The target was the UmuC domain of DNA polymerase IV from Staphylococcus haemolyticus.

Target sequence: IIHIDMDYFFAQVEMRDNPTLKGKPVIVGGKASTRGVVSTASYEARKYGVHSAMPMSQAHKLCPNGYYVRARFDAYREASAVIMSIFKSYTDIVEPMSLDEAYLDITHLVRPDLSASKIATFIRRDIFEQTGLTSSAGVSYNKFLAKLASGMNKPNGMKVIDYNNVNDILMNLDIGDFPGVG

Starting minibinder sequence: NDDDEEEEAAAEKKDLKIYNGENGPEKRYHRKMMRKALREMEKIIPRIDAVMNAPDKKSPAAKALKRKLYREFRAVFKEARKHRKELKKLLAAQ

This is the structural model for those sequences.
């Protein structure tokens, strides 16, 4: 199983399409026209404590000089369509979770000279070459561990969890590495 | 079994700490509790994966079960982290 998760997807699209935002604390609103909750925040904004689902009023208190951008869902859907097309070029067994996230079953592609981690590297490279957007990948023997792995080396990274390292990884996790914010 | 031995070892550890101030039994206790937590996490993971692959995975009941299993996993992880922190303190004191 490969889990692909785009890096701070909405904010990355905004930074790609407006290079003056690169390296800035960018906060994307969940609604096109009104105050609501944070949809995505760049890593620069996250240093101020801004996170997804936070009320925009709280984000403004934490990061008053941040760049607050109205969501452009047509742009996000366009990028997502390219990304999903790339996934389908590798396997028919794709489970999209959102615009920026999917599980891929690539078991039938694995050979002695073509590992799942190589396939994940190719997919991440194809996404960047076709969209200009970076992504992170997790590779494991089930969906839960693949999703856990994809978050471990964000942004623009990947991690493999296999039977040889799973116990060490589980014993050394930080609470921020845990999937499904509780 | 190992769990019963851990409870007895914890009681003995308290007595030994009073007696000679050594940290050996405490380090052993925390290592055992970390292994126990790991075994619990290993039991929860396949249950989470089963819900994620179920035909009804998008139903409210399946989503609620997944959230419950994630919560259980997080609780076990927090216990393991507590013991890891205590073990690090004991090793640094040597």
């Amino acid at each position: 199983i490969i889990h692909i998760d785009m890096d701070y997807f909405f904010a990355q699209v905004e930074m790609r399409d407006n290079p003056t935002l690169k390296g800035k604390p960018v906060i994307v609103g969940g609604k096109a026209s009104t105050r609501g909750v944070v949809s995505t925040a760049s890593y620069e904004a996250r240093k101020y404590g801004v996170h997804s689902a936070m009320p925009m009023s709280q984000a403004h208190k934490l990061c008053p000089n941040g760049y607050y951008v109205r969501a452009r869902f047509d742009a996000y859907r366009e990028a997502s369509a390219v990304i999903m097309s790339i996934f389908k070029s590798y396997t028919d067994i794709v489970e999209p979770m959102s615009l920026d996230e999917a599980y891929l079953d690539i078991t039938h592609l694995v050979r002695p000279d073509l590992s799942a981690s190589k396939i994940a590297t190719f997919i991440r490279r194809d996404i960047f070459e076709q969209t200009g957007l970076t992504s992170s990948a997790g590779v494991s023997y089930n969906k839960f561990l693949a999703k856990l792995a994809s978050g471990m080396n964000k942004p623009n990274g990947m991690k493999v969890i296999d039977y040889n390292n799973v116990n060490d990884i589980l014993m050394n996790l930080d609470i921020g590495d845990f999937p499904g914010v509780g | 079994n190992d769990d019963d031995e851990e409870e007895e070892a914890a009681a003995e550890k308290k007595d030994l700490k009073i007696y000679n101030g050594e940290n050996g039994p405490e380090k052993r206790y925390h290592r055992k509790m970390m292994r126990k937590a790991l075994r619990e996490m290993e039991k929860i993971i396949p249950r989470i994966d089963a819900v994620m692959n179920a035909p009804d995975k998008k139903s409210p009941a399946a989503k609620a079960l997944k959230r419950k299993l994630y919560r259980e996993f997080r609780a076990v992880f927090k216990e393991a982290r507590k013991h890891r922190k205590e073990l690090k303190k004991l090793l640094a004191a040597q």

All structures and binding outcomes described here were computed, and none was measured in an experiment.

The first candidate changed Leu38 to Val in the binder's second helix and was predicted to strengthen binding. Leucine had rested against the target's Asn167, Leu170 and Met171, and the shorter valine kept only the hydrophobic partners, Leu170 and Met171. Meanwhile the binder's Met41 and Glu42 reached target Leu170 and its Phe73 reached target Leu173, although its Lys78 left target Ile175. A smaller side chain may have let its neighbors settle closer to the target. This candidate became the parent sequence, the design on which further substitutions were made and judged.

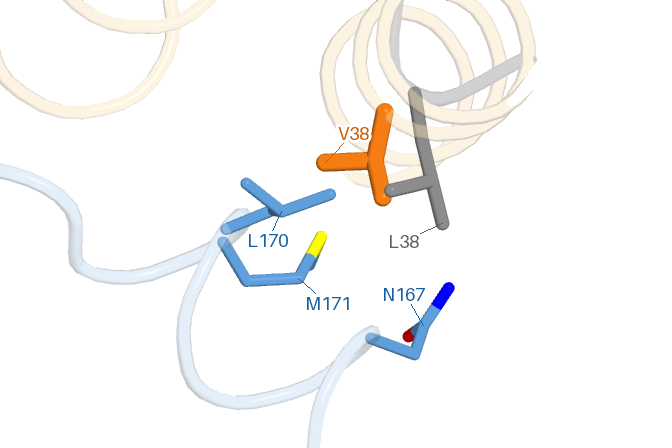
Leu38 to Val beside target Asn167, Leu170 and Met171, with the old side chain in gray, the new one in orange and the target's residues in blue. Dashes in these pictures mark polar contacts in a single prediction; some don't hold up in repeat predictions, and the text doesn't count them.

Phe77 to Val, in the binder's third helix, was computed to be favorable. The aromatic ring had lain against target Leu173, Asp174 and Ile175, whereas valine met Leu173, Asp174 and Phe178. Binder Lys78 returned to target Ile175, and binder Arg81 formed a salt bridge with target Asp174. In exchange, binder Glu42 lost touch with target Leu170, and binder Arg84 lost its hydrogen bond to the backbone of target Asn172. Removing a rigid, bulky ring plausibly helped the helix fit against this target loop. Val77 joined Val38 in the parent sequence.

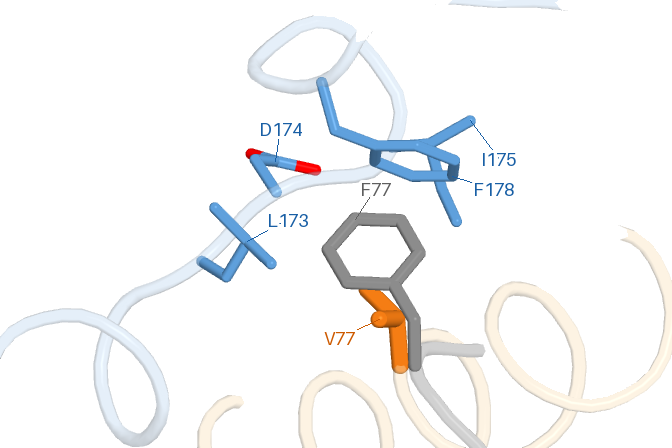
Phe77 to Val, with target Leu173, Asp174, Ile175 and Phe178.

At the same binder position, Val77 to Met was predicted to be tolerated, with no clear gain or loss. Methionine kept target Leu173 and Phe178 and traded Asp174 for Ile175. Although longer than valine, it is flexible, which suggested that phenylalanine's drawback had been its ring more than its length. The parent sequence retained valine.

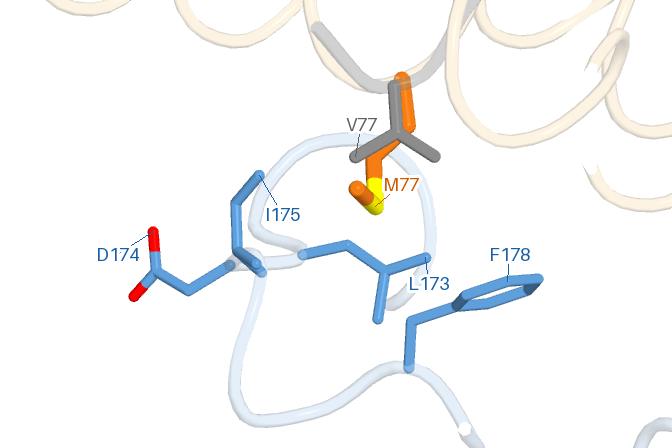
Val77 to Met, with target Leu173, Asp174, Ile175 and Phe178.

The next candidate carried Asn53 to Met in the binder's second helix and was less likely to bind, by the model. Asparagine had both touched target Lys143 and formed a hydrogen bond with it. Methionine preserved the contact but lacked the amide group, and the loss of the hydrogen bond was the likely cost. Asn53 stayed.

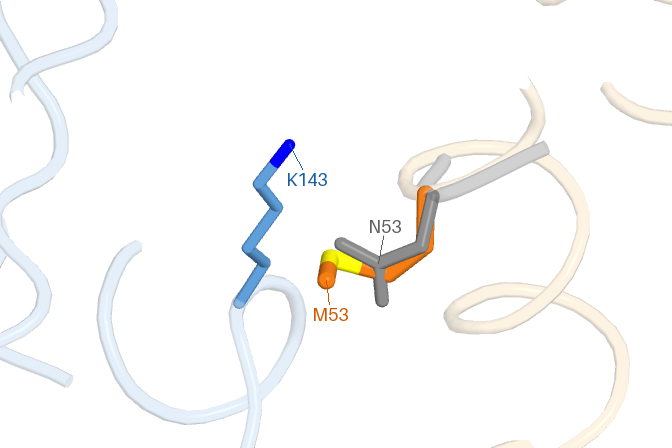
Asn53 to Met beside target Lys143.

Changing Arg35 to Pro, earlier in that helix, was predicted to weaken binding. Both residues only grazed target Met171, so the contacts did not explain the result. Proline lacks the backbone amide hydrogen that helical hydrogen bonding needs, and it may have disturbed the helix presenting the binder's Met34 and Val38. The substitution was dropped.

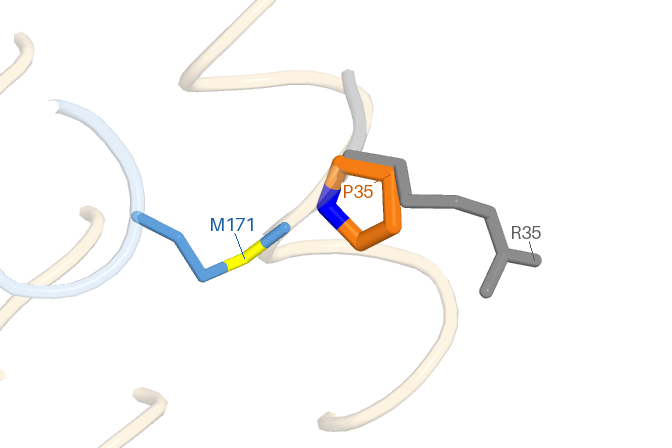
Arg35 to Pro near target Met171.

Next door on the binder, Met34 to Tyr was inferior by the score. Methionine had nestled against target Met171, but tyrosine hardly reached it, and the binder shifted. Its Val38 lost target Leu170 and Met171, and its Ile45 lost Leu170. New contacts arose from binder Met41, Phe73 and Arg74 to target Met171, Leu170 and Val181, respectively, but apparently did not compensate. The stiff ring probably fitted this hydrophobic patch less well than a pliable methionine. The parent sequence kept Met34.

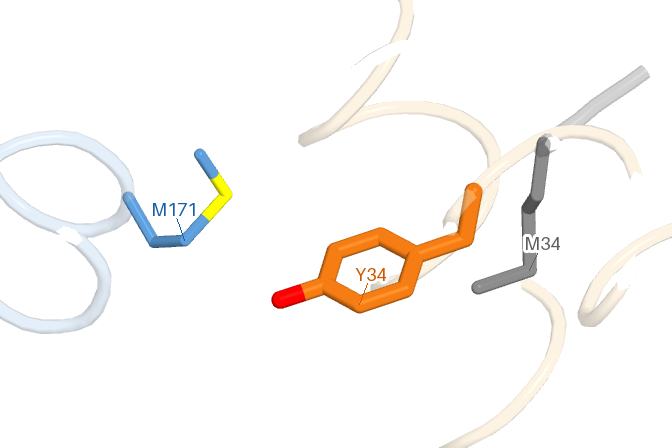
Met34 to Tyr near target Met171, with the old binder laid onto the new pose.

Another candidate changed the binder's Arg35 to Lys and was computed to be neutral. Lysine, like arginine, is positively charged and comfortable in a helix, and it too made only glancing contact with target Met171. This supported the idea that proline's penalty had come from its effect on the backbone. Arginine remained in place.

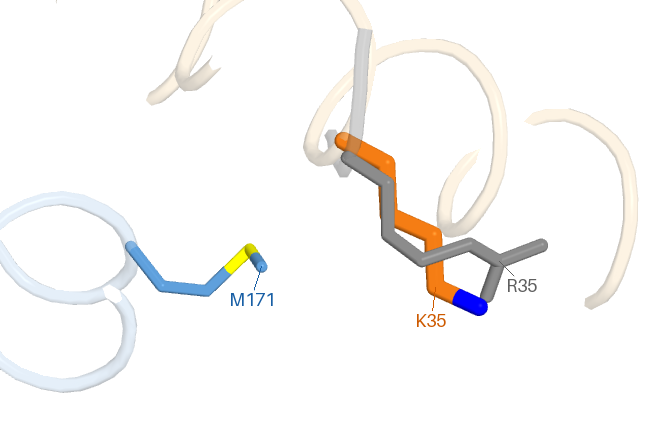
Arg35 to Lys near target Met171.

Met52 to Glu, in the binder's second helix, was predicted to be damaging. Methionine had fitted against target Tyr103, Lys143 and Phe144, with its backbone hydrogen bonded to Lys143. Glutamate merely brushed Tyr103 and Lys143, losing both Phe144 and the hydrogen bond. An acid near a lysine can look attractive, but the aromatic rings and the lysine's hydrocarbon stem seemed to call for a nonpolar partner. Met52 was retained.

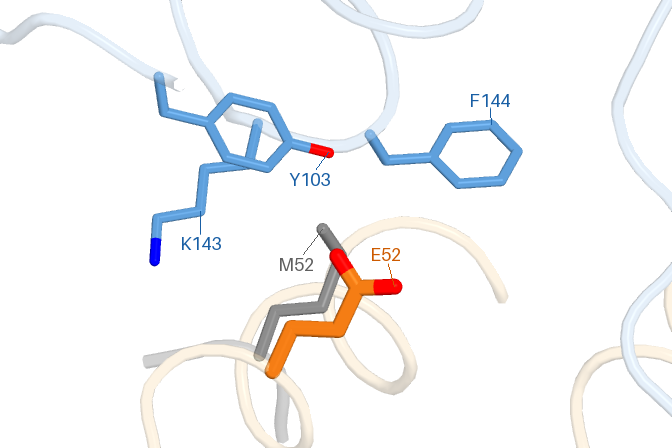
Met52 to Glu, with target Tyr103, Lys143 and Phe144.

With Arg81 to Tyr in the binder's third helix, the candidate was about level with the parent sequence by the score. Tyrosine still leaned on target Asp174 but could not reproduce arginine's salt bridge. That charge pair may have contributed little, as is common where water competes for the charged groups. The substitution was not carried forward.

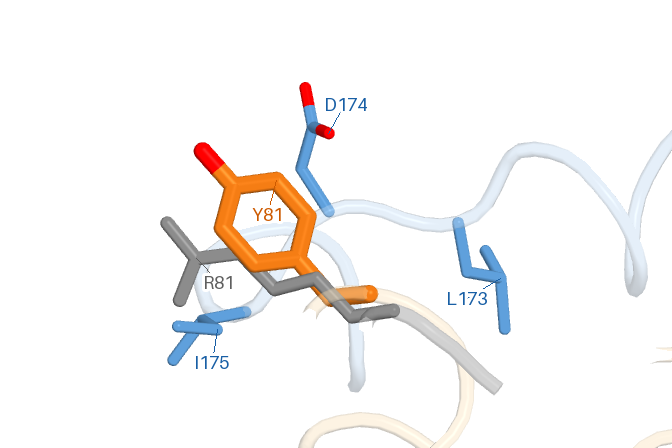
Arg81 to Tyr, with target Leu173, Asp174 and Ile175.

The substitution of Asp49 to Arg, in the binder's second helix, was predicted to weaken binding greatly. Aspartate had sat against target Asn142 and formed a hydrogen bond with the backbone of target Lys143. The variant could not be placed reliably on the target, so its contacts were unknown. A short carboxylate is well suited to accepting a backbone hydrogen bond, and a long, positive side chain probably removed that anchor. The parent sequence was unchanged.

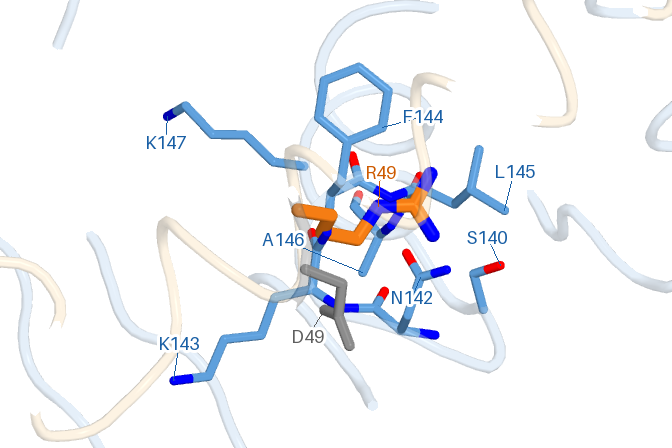
Asp49 to Arg, with the variant laid onto the earlier design's pose among target residues including Asn142, Lys143, Phe144 and Lys147.

Met41 to Ile, also in the binder's second helix, was computed to be strongly unfavorable. Methionine had pressed against target Leu170, while isoleucine only skimmed Leu170 and Met171. The losses spread, as binder Val38, Asn53 and Phe73 gave up their packing against target Leu170, Lys143 and Leu173, respectively. Hydrogen bonds appeared from binder Arg81 to the backbone of target Leu173 and from binder Arg84 to target Asn172, without rescuing the candidate. Isoleucine is hydrophobic too, but being shorter and branched near the backbone, it may have lacked the reach needed here. Met41 stayed.

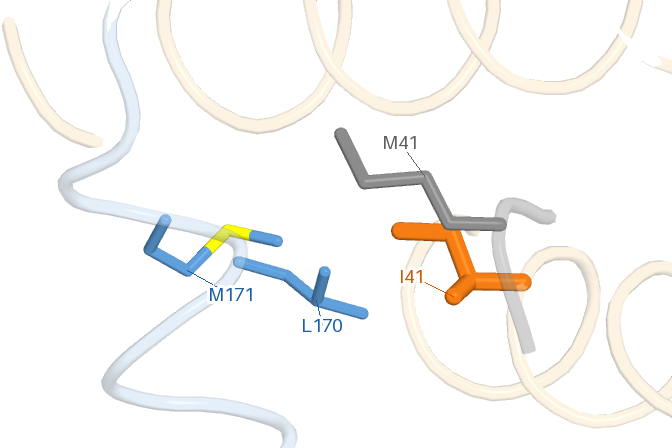
Met41 to Ile beside target Leu170 and Met171.

A candidate with Val38 to Met in the binder was less likely to bind than the parent sequence, by the model. Methionine kept valine's contacts with target Leu170 and Met171 and added Asn167, just as leucine had been arranged at the start. Both longer side chains thus fared worse than valine, suggesting that space here was limited and that touching more residues did not mean a better fit. Valine was kept.

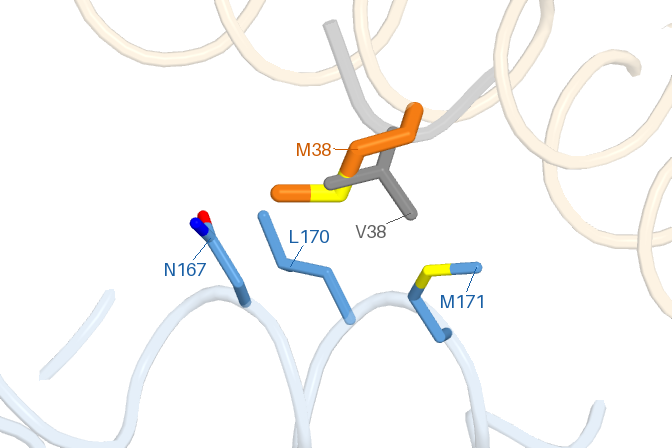
Val38 to Met, with target Asn167, Leu170 and Met171.

One turn along the same binder helix, Glu42 to Lys was predicted to be advantageous. Glutamate had formed a hydrogen bond with target Asn167. Lysine also bonded to Asn167 and additionally lay against target Leu170. Its long hydrocarbon stem and polar tip plausibly suited this border between hydrophobic and polar surface, though the reversal of charge could also have mattered. Lys42 entered the parent sequence alongside Val38 and Val77.

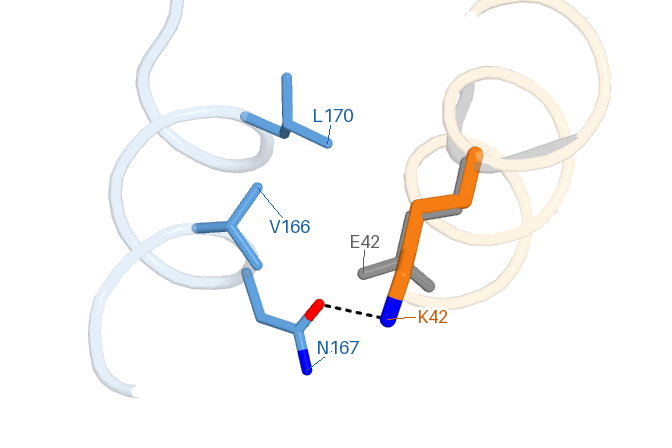
Glu42 to Lys, with target Val166, Asn167 and Leu170.

Arg84 to Lys, in the binder's third helix, left predicted binding about the same. Arginine had touched target Asn172 and donated hydrogen bonds to the backbone of target Met171 and Leu173. Lysine bonded to Asn172 instead, while binder Val77 gained contact with target Ile175. Either long, basic side chain seemed able to find a polar partner here. The parent sequence kept arginine.

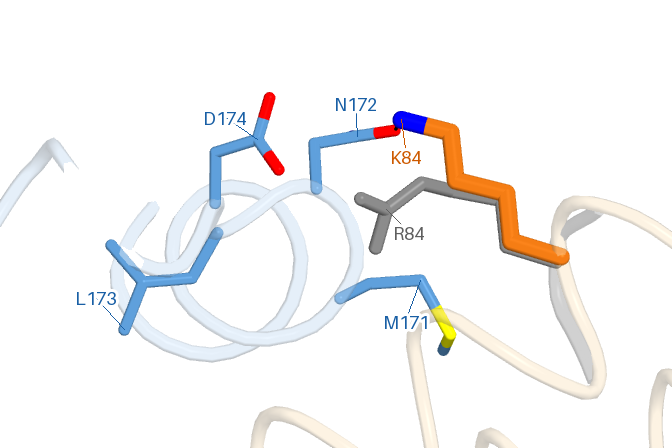
Arg84 to Lys, with target Met171, Asn172, Leu173 and Asp174.

Changing the binder's Asp49 to Leu gave a candidate that was far inferior by the score. No trustworthy bound arrangement emerged to compare with aspartate's hold on target Asn142 and the Lys143 backbone. Leucine is uncharged and much nearer to aspartate in size, so arginine's length and positive charge could not account for both results. The simplest shared explanation was that neither replacement could accept the backbone hydrogen bond. Asp49 was retained.

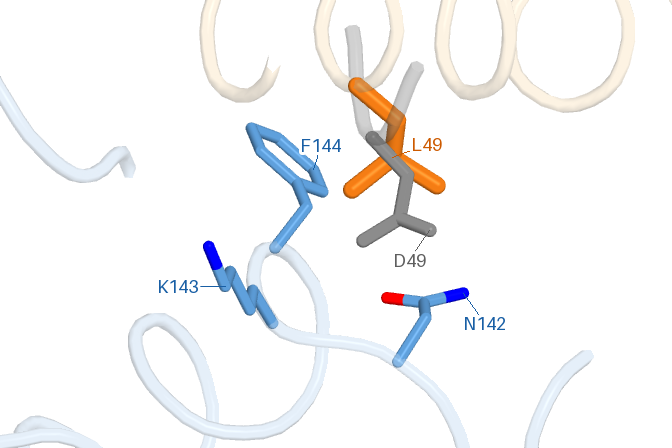
Asp49 to Leu, with target Asn142, Lys143 and Phe144.

Arg81 to Val, in the binder's third helix, was predicted to be tolerated but brought no advantage. The salt bridge to target Asp174 disappeared, and valine scarcely reached either that residue or target Leu173. Together with the tyrosine result, this implied that the interface depended little on this side chain. The substitution was not adopted.

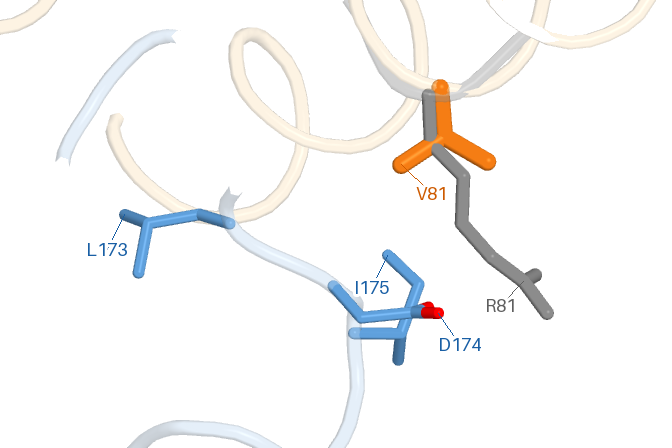
Arg81 to Val, with target Leu173, Asp174 and Ile175.

The best design in the series combined Leu38 to Val, Phe77 to Val and Glu42 to Lys. It was far superior to the starting design by the score, and its interface was predicted with confidence.

Final minibinder sequence: NDDDEEEEAAAEKKDLKIYNGENGPEKRYHRKMMRKAVREMKKIIPRIDAVMNAPDKKSPAAKALKRKLYREFRAVVKEARKHRKELKKLLAAQ

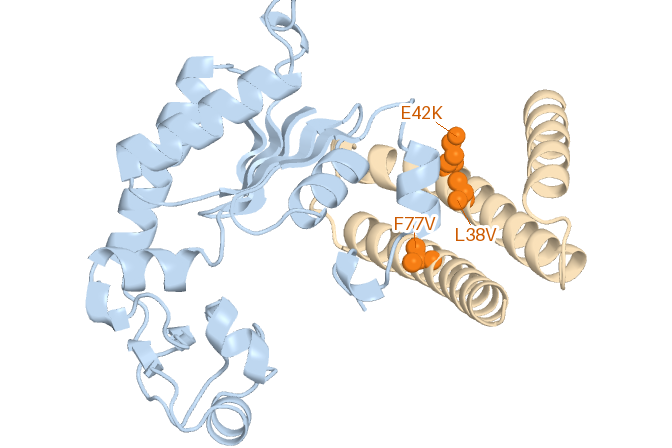
The whole final complex, with the target in pale blue, the binder in pale orange and the side chains that differ from the start as orange spheres.

Overall, the predictions favored a binder that laid its second and third helices over the target's hydrophobic surface, from Phe144 to Leu170, Met171 and Leu173. Against target Leu170 and Met171, they preferred flexible methionines at binder positions 34 and 41, a compact valine at 38, and a lysine at 42 that could cover Leu170 while bonding to target Asn167. At binder position 77, valine or methionine suited the target loop around Leu173 better than phenylalanine. The binder's Ile45, Ile48, Tyr70 and Phe73 surrounded target Phe144 in the model, but were never varied, so their preferences remained untested.

Around target Asn142 and Lys143, the predictions favored aspartate at binder position 49 to accept a backbone hydrogen bond, nonpolar methionine at 52, and asparagine at 53 to bond with Lys143. There was more freedom at binder position 81, where the salt bridge appeared dispensable, and at 35 and 84, where lysine could stand in for arginine. The binder changes to avoid, by the model, were proline at 35, tyrosine at 34, longer side chains at 38, an acid at 52 and loss of the hydrogen bond at 53. The heaviest predicted penalties came from putting a branched isoleucine at 41 and from giving up the aspartate at 49.